Side-chain changes in a nanobody against a HigA antidote

The target was an addiction module HigA family antidote from Pseudomonadota.

Target sequence: MSNSLIIKTITEDTTMMHSYPHPGEILKETVFTPLHLSVTDAAERLSMSRVALSRVLNGKAGISPDLALRLEKAGVSTARFWINLQANYDLWLARQHEQPSVRPLQATAA

Starting nanobody, numbered sequentially along its chain: EVQLLESGGGEVQPGGSLRLSCAASGFTFSSYTMSWYRQAPGKQREWVSIIFISGRAYYAESVKGRFTISRDNAKNTLYLQMSSLRAEDTAVYYCARIGGLINENGTLEPDYWGQGTLVTVKP

Modelled complex:
């Protein structure tokens, strides 16, 4: 059970939340702000454009697998943590709209 | 030395209200994400609410709409306003500071806990 109880609870309770933290908000609030990181300097260290990093921190872009690996390499949690965080956000976002009718792929499904 | 000291617990009737406080010292309070947890007798400790440095807050489903987390950075104090209390809210409530993700094993977990304050909602 290596995942944080807070992250697990926040990110796995996807069906009834009226708002849900973007992974970029978690990155900003738990890494950038406490360390007083410059976006320009951090982007250089992460080998990405300042604009691309700013979009992530402002919730305008997701954390890509490439960024997740670079964060791990930079000593910021694990790539799996960031990938899971993004996946749960994407699932929450998808649940905000109705899906079309779908039939079971198994003949015995309820 | 990081210290978190909860207060405000007590007995209350169902439907009642309580406000919990957590006095923080030994660190720059305004630079940390803070959280409340609770532990009912015989149960695992569970997350209740979090407030980010920005002031944005999120809640466990079981308390959403009834509890409000807030912070006063000038007083180094975290709050939990509880209303519409129910018997299942009976627990020891813990203030927690959220650790950073700055190392190879970093997780978004509490790195310091208070001693807890007991809230009892009578059946």
């Amino acid at each position: 059970m290596s995942n944080s109880l807070i992250i697990k609870t926040i990110t796995e309770d996807t069906t009834m939340m009226h708002s849900y933290p973007h992974p970029g908000e978690i990155l900003k609030e738990t890494v950038f702000t406490p360390l007083h990181l410059s976006v320009t300097d951090a982007a250089e260290r992460l080998s990405m454009s300042r604009v691309a990093l700013s979009r992530v921190l402002n919730g305008k872009a997701g954390i890509s697998p490439d960024l997740a690996l670079r964060l791990e390499k930079a000593g910021v949690s694990t790539a799996r943590f960031w990938i899971n965080l993004q996946a749960n956000y994407d699932l929450w976002l998808a649940r905000q709209h109705e899906q079309p009718s779908v039939r079971p792929l198994q003949a015995t499904a309820a | 030395e990081v210290q978190l000291l909860e207060s405000g617990g007590g007995e209350v009737q169902p439907g009642g209200s309580l406000r919990l406080s957590c006095a923080a010292s030994g660190f720059t309070f305004s630079s940390y994400t803070m959280s409340w947890y609770r532990q009912a007798p015989g149960k695992q400790r569970e997350w209740v609410s979090i407030i980010f440095i920005s002031g944005r807050a999120y809640y466990a489903e079981s308390v959403k709409g009834r509890f409000t987390i807030s912070r006063d950075n000038a007083k180094n104090t975290l709050y939990l306003q509880m209303s519409s209390l129910r018997a299942e809210d009976t627990a020891v409530y813990y203030c927690a500071r959220i650790g950073g993700l700055i190392n190879e094993n970093g997780t978004l977990e509490p790195d310091y806990w208070g001693q807890g304050t007991l809230v009892t909602v009578k059946p």

Every structure and binding outcome here was predicted by computation, and none was measured.

The first candidate changed the binder's tyrosine 58 to arginine, isoleucine 98 to arginine and leucine 101 to valine. Tyr58 had lain against target Ser19, Tyr20 and Pro21 and hydrogen-bonded to Glu25, Leu101 had touched target Thr30, Ser77, Phe81 and Trp82, and Ile98 had no regular partner. Predicted affinity fell far below that of the starting design, which remained the current lead. No reliable complex emerged, so the blame could not be assigned.

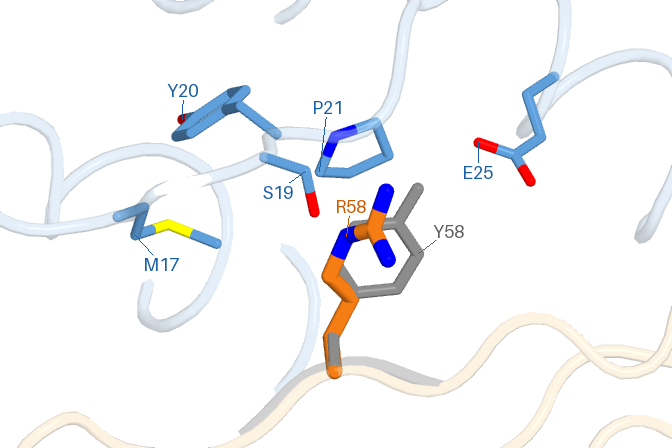
Tyrosine 58 to arginine, overlaid on the earlier pose, with the old side chain gray, the new one orange and target residues, including Tyr20, Pro21 and Glu25, blue. The close-ups each come from a single predicted structure, whose polar contacts are dashed; the text follows the consensus of the predictions, so the two can differ.

Next came isoleucine 53 to tyrosine, leucine 108 to isoleucine and glutamate 109 to aspartate. Ile53 had contacted target Glu29, Thr33 and Pro34, Leu108 had met target Ile7, and Glu109 had grazed target Asn3 and Ser4. As modeled, these mutations appeared to impair binding. The binder shifted, with Ile108 gaining target Leu5 and Thr30, and Asp109 bonding to target Ser4. However, Tyr53 left target Thr33 and Pro34 for Lys28, and Tyr58 lost its bond to target Glu25, losses that perhaps outweighed the gains.

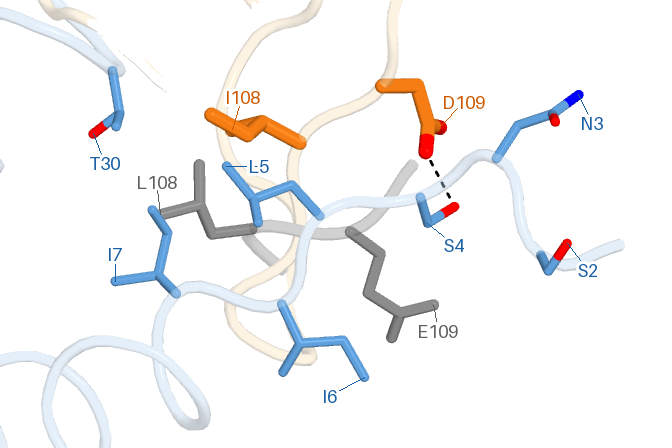
Leucine 108 to isoleucine and glutamate 109 to aspartate, near target Ser4, Leu5 and Ile7.

Serine 54 to glycine and tyrosine 58 to phenylalanine removed hydroxyls that had bonded to target Glu29 and Glu25, respectively. For this variant, predicted binding deteriorated. Gly54 kept the backbone bond to target Glu29, and in a shifted pose Phe58 rested on target Ile10, Pro21 and Ile26. The acidic side of this target helix probably favored hydrogen-bond donors, though neither hydroxyl was tested alone.

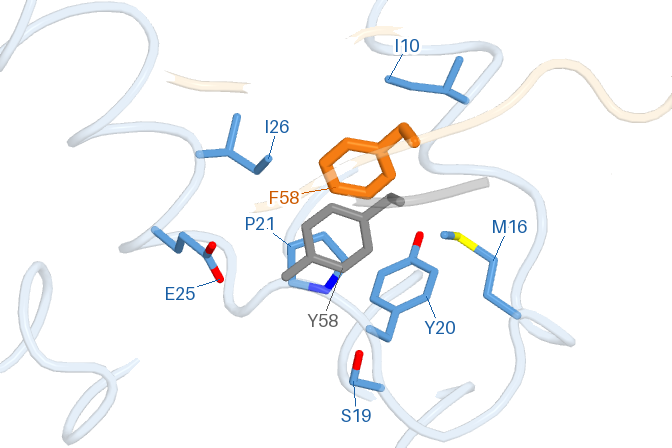
Tyrosine 58 to phenylalanine, near target Ile10, Pro21, Glu25 and Ile26.

Another candidate combined serine 54 to aspartate, arginine 56 to tyrosine and glutamate 109 to arginine. Ser54 had bonded to target Glu29, Arg56 had formed a salt bridge with target Glu25, and Glu109 was peripheral. The predicted binding outlook was strongly negative, with no dependable placement. Removing a positive charge and adding a negative one beside the target's glutamates plausibly turned attraction into repulsion.

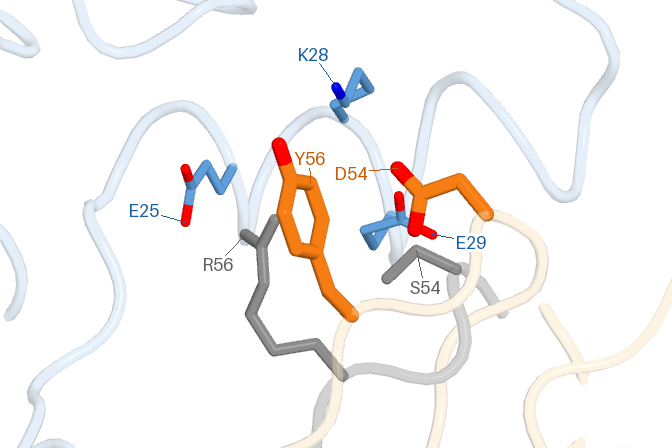
Serine 54 to aspartate and arginine 56 to tyrosine, near target Glu25, Lys28 and Glu29.

Tyrosine 58 to threonine came with leucine 101 to phenylalanine and asparagine 103 to aspartate. Tyr58 had covered the target loop around Pro21, while Leu101 and Asn103 had made backbone bonds with target Ser77. Computed affinity diminished sharply against the current lead, and the binder's position was unresolved. Threonine may have been too short to replace the ring, and phenylalanine may have crowded the target's aromatic residues.

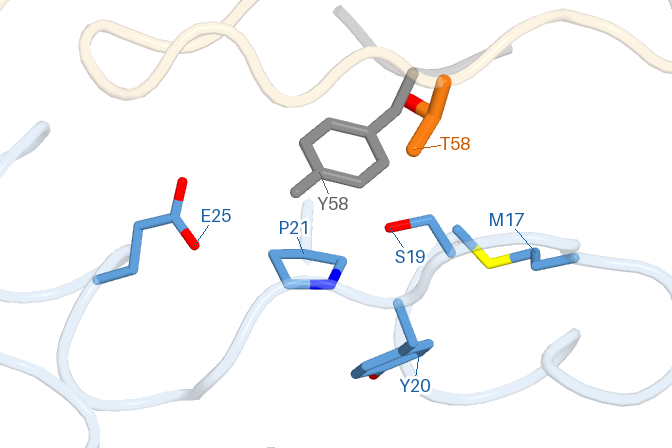
Tyrosine 58 to threonine, near target Ser19, Tyr20, Pro21 and Glu25.

Tyrosine 58 to alanine, at the same target loop, was paired with glycine 106 to leucine, where the backbone had bonded to target Ser77. In the model, the pair appeared to impair binding severely. No trustworthy contacts could be read. Alanine lacked both ring and hydroxyl, and leucine may have resisted a bend that glycine allowed in the binder's CDR3 loop.

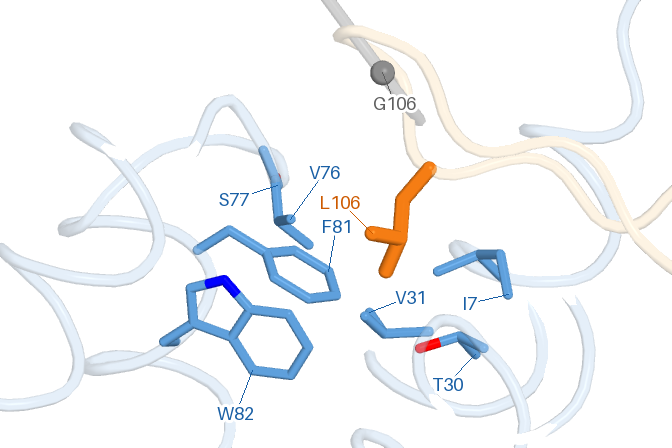
Glycine 106 to leucine, near target Ser77, Phe81 and Trp82.

Threonine 33 to aspartate and leucine 108 to aspartate altered binder residues that had, respectively, brushed target Glu29 and leaned on target Ile7. For this candidate, binding was expected to deteriorate greatly. The complex was left uncertain, but chemistry suggested that one carboxylate faced a like charge and the other a hydrophobic side chain.

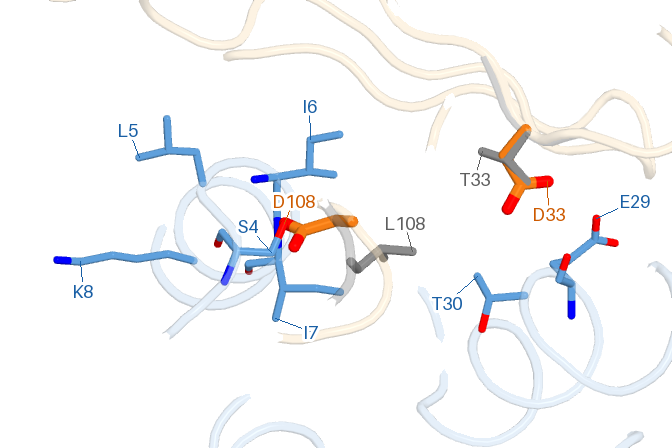
Threonine 33 to aspartate and leucine 108 to aspartate, overlaid on the earlier pose near target Ile7 and Glu29.

Leucine 101 to tyrosine and leucine 108 to phenylalanine followed. Leu101 had occupied the target patch around Phe81 and Trp82, and Leu108 had touched target Ile7. The computed outlook for binding was about neutral, and the current lead stayed. Tyr101 held no lasting contact, whereas Phe108 reached target Ile7, Thr30 and Phe81, perhaps compensating by covering part of the vacated patch.

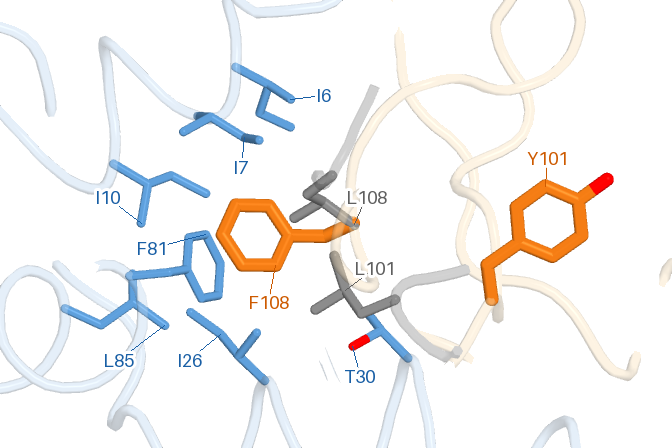
Leucine 101 to tyrosine and leucine 108 to phenylalanine, near target Ile7, Thr30 and Phe81.

In CDR2, a candidate changed phenylalanine 52 to tyrosine, isoleucine 53 to leucine and arginine 56 to lysine. Phe52 had lain across target Pro21, Glu25 and Glu29, Ile53 beside target Glu29, Thr33 and Pro34, and Arg56 against target Glu25. Predicted affinity diminished. Lys56 preserved the salt bridge, but Tyr52 exchanged target Pro21 and Glu25 for Ile26, and Leu53 kept only its backbone bond at target Glu29. Shape therefore seemed to matter alongside charge.

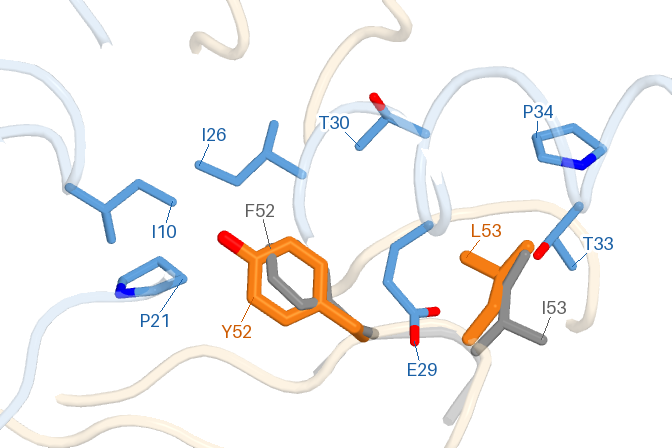
Phenylalanine 52 to tyrosine and isoleucine 53 to leucine, near target Pro21, Ile26, Glu29 and Thr33.

Tyrosine 58 to isoleucine and leucine 101 to arginine replaced the side chains facing target Pro21 and Phe81, respectively. When modeled, they appeared to weaken binding greatly, and no convincing arrangement was found. Isoleucine could not donate a side-chain bond to target Glu25, and arginine's charge probably suited the aromatic patch poorly.

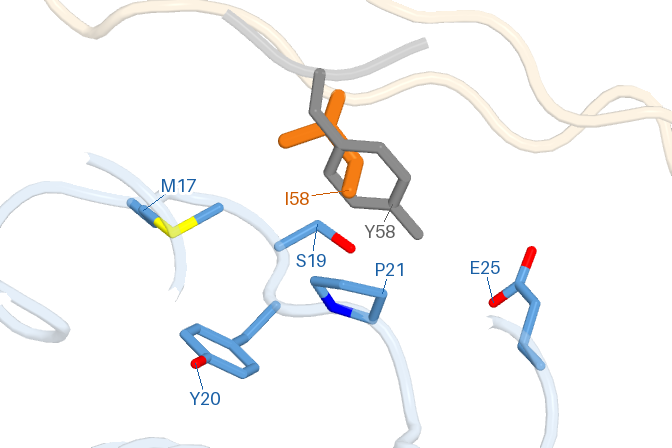
Tyrosine 58 to isoleucine, near target Tyr20, Pro21 and Glu25.

Serine 54 to lysine was tried with threonine 107 to glutamine and glutamate 109 to leucine. Of the old residues, only Ser54 had a firm partner, target Glu29. For this variant, predicted binding deteriorated steeply. Without a reliable structure the cause stayed open, but offering that glutamate a positive charge did not suffice in this combination.

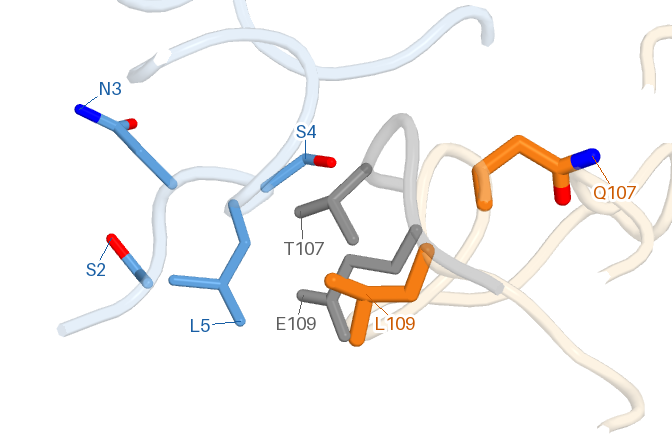
Threonine 107 to glutamine and glutamate 109 to leucine, overlaid on the earlier pose near target Ser2 through Leu5.

Serine 31 to aspartate and isoleucine 50 to aspartate came next. Ser31 had only skimmed target Pro34, and Ile50 had no consistent contact. The modeled binding outlook was very poor, with no settled orientation. Lost contacts did not explain this, although extra negative charge near an acidic target helix might have.

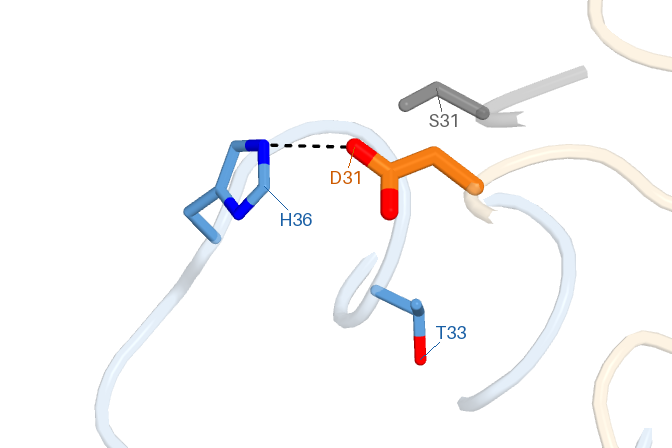
Serine 31 to aspartate, near target Thr33 and His36.

Phenylalanine 52 to histidine and tyrosine 58 to asparagine changed rings that had both pressed against target Pro21 and Glu25. Expected affinity dropped far below the current lead's, and the binder could not be placed with confidence. Smaller, more polar side chains probably could not supply the same broad packing surface.

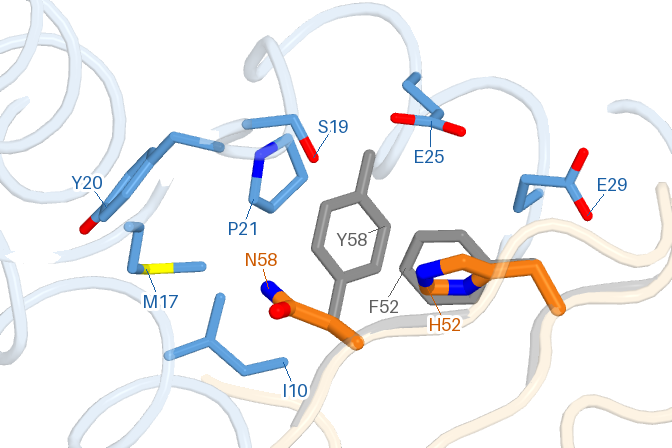
Phenylalanine 52 to histidine and tyrosine 58 to asparagine, overlaid on the earlier pose near target Pro21 and Glu25.

Leucine 101 to valine was then paired with isoleucine 102 to asparagine. Leu101 had sat among target Thr30, Ser77, Phe81 and Trp82, and Ile102 against target Val31 and Leu35. As modeled, the pair appeared to enhance binding greatly, and this candidate became the current lead. Val101 kept the same neighbors, while Asn102 had no stable partner. The pose shifted, bringing Asn103 onto target Phe81 and giving Glu104 and Gly106 backbone bonds to target Asn84 and Thr11, respectively. Giving up a hydrophobic contact may have let CDR3 settle more favorably, though neither mutation was isolated.

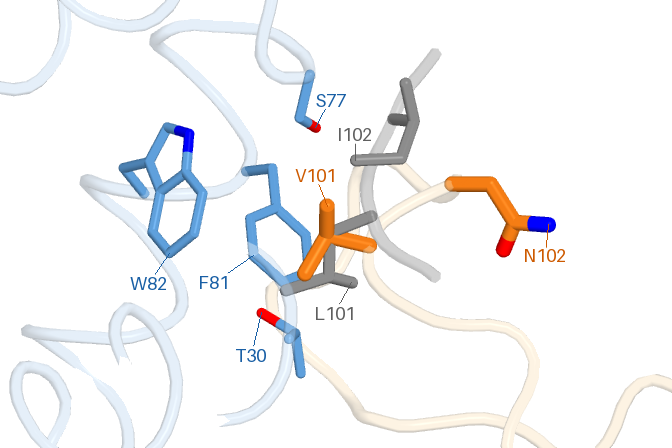
Leucine 101 to valine and isoleucine 102 to asparagine, with the old binder overlaid on the new pose near target Thr30, Ser77, Phe81 and Trp82.

On that background came serine 31 to phenylalanine and glutamate 104 to arginine. Ser31 had grazed target Pro34, and the Glu104 backbone had bonded to target Asn84. For this variant, predicted binding persisted about unchanged, so neither mutation was kept. Phe31 reached target His36 in a shifted pose, but Arg104 lost the backbone bond and Val101 lost its bond to target Ser77. Gains and losses perhaps canceled.

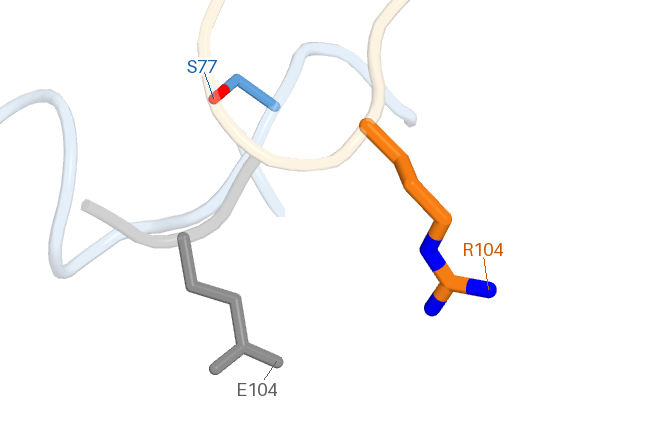
Glutamate 104 to arginine, with the old binder overlaid on the new pose near target Ser77.

Another candidate carried isoleucine 53 to arginine, asparagine 105 to leucine and threonine 107 to glycine. Ile53 had contacted target Glu29, Thr33 and Pro34, the Asn105 backbone had bonded to target Asn88, and Thr107 had rested on target Thr9 and Glu12. The predicted outlook for binding was strongly unfavorable, and no credible complex resulted. Glycine may have cost packing and loosened CDR3, while arginine may have fitted poorly against the target's proline.

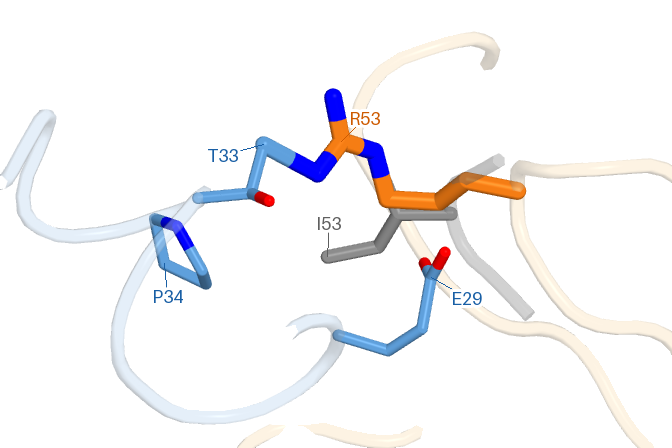
Isoleucine 53 to arginine, near target Glu29, Thr33 and Pro34.

Tyrosine 32 to asparagine was combined with valine 101 to leucine and glutamate 104 to asparagine. Tyr32 had no persistent contact, Val101 had occupied the target's Phe81 patch, and Glu104 had bonded to target Asn84 through its backbone. Predicted affinity improved, making this the current lead. Asn32 also lacked a partner, and the restored Leu101 touched the same residues as valine. Asn104 kept the backbone bond while adding a hydrogen bond to target Thr78 and packing against target Arg80. That made its neutral amide a plausible contributor, although the other mutations could have helped.

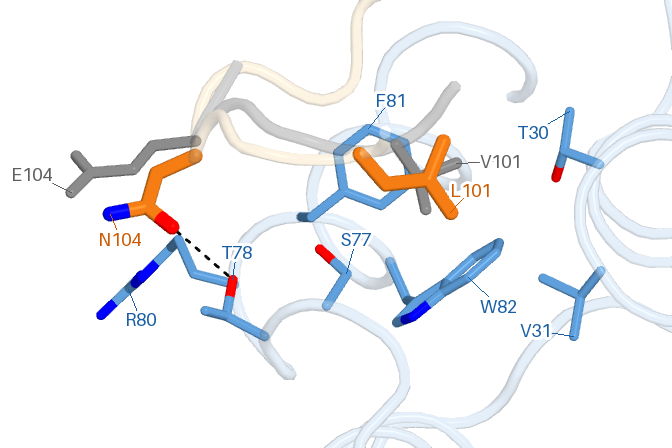
Valine 101 to leucine and glutamate 104 to asparagine, near target Ser77, Thr78, Arg80 and Phe81.

Asparagine 103 to histidine, asparagine 105 to aspartate and leucine 108 to alanine were made together. Asn103 had touched target Phe81, Asn105 had bonded to target Asn88, and Leu108 now lay against target Ile10 and Ile26, with a backbone bond to Thr11. In the model, these mutations appeared to impair binding severely, leaving the geometry uncertain. Alanine probably left hydrophobic surface uncovered, but the other changes might also have disturbed the loop.

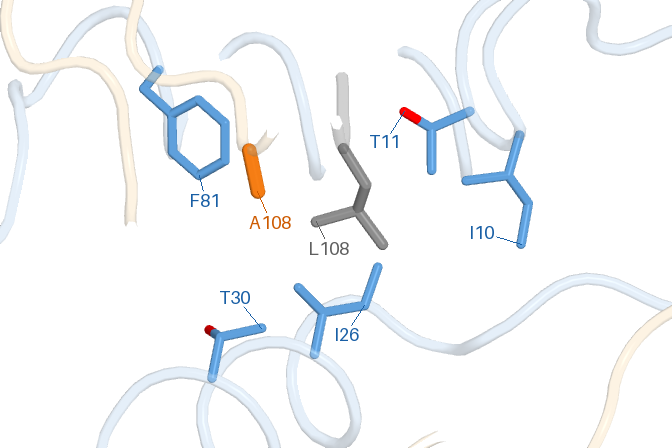
Leucine 108 to alanine, overlaid on the earlier pose near target Ile10, Thr11 and Ile26.

The best design overall carried tyrosine 32 to asparagine, isoleucine 102 to asparagine and glutamate 104 to asparagine, with position 101 back at leucine. It was predicted to bind far better than the start.

Final sequence: EVQLLESGGGEVQPGGSLRLSCAASGFTFSSNTMSWYRQAPGKQREWVSIIFISGRAYYAESVKGRFTISRDNAKNTLYLQMSSLRAEDTAVYYCARIGGLNNNNGTLEPDYWGQGTLVTVKP

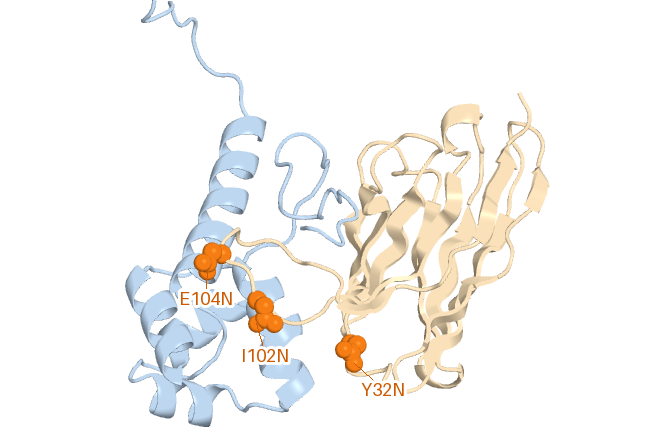
The final complex, with the target pale blue, the binder pale orange and side chains that differ from the start as orange spheres.

Since mutations always came in groups, preferences at single positions remained inferences. In CDR2, the predictions favored aromatic Phe52 and Tyr58 over target Pro21, nonpolar Ile53 against target Thr33 and Pro34, and donors for target Glu25 and Glu29, supplied by Ser54, Tyr58 and positively charged Arg56. Framework residues Tyr37, Trp47 and Trp113 added aromatic cover for target Ile7 and Ile10.

In CDR3, the predictions favored leucine or valine at 101 against target Phe81 and Trp82, a sizable hydrophobic residue at 108, and asparagine at 102 and 104, in a loop whose backbone could reach target Thr11, Ser77, Asn84 and Asn88. They disfavored every combination that replaced the binder's Phe52, Ile53, Ser54, Arg56 or Tyr58, and every one that introduced an aspartate.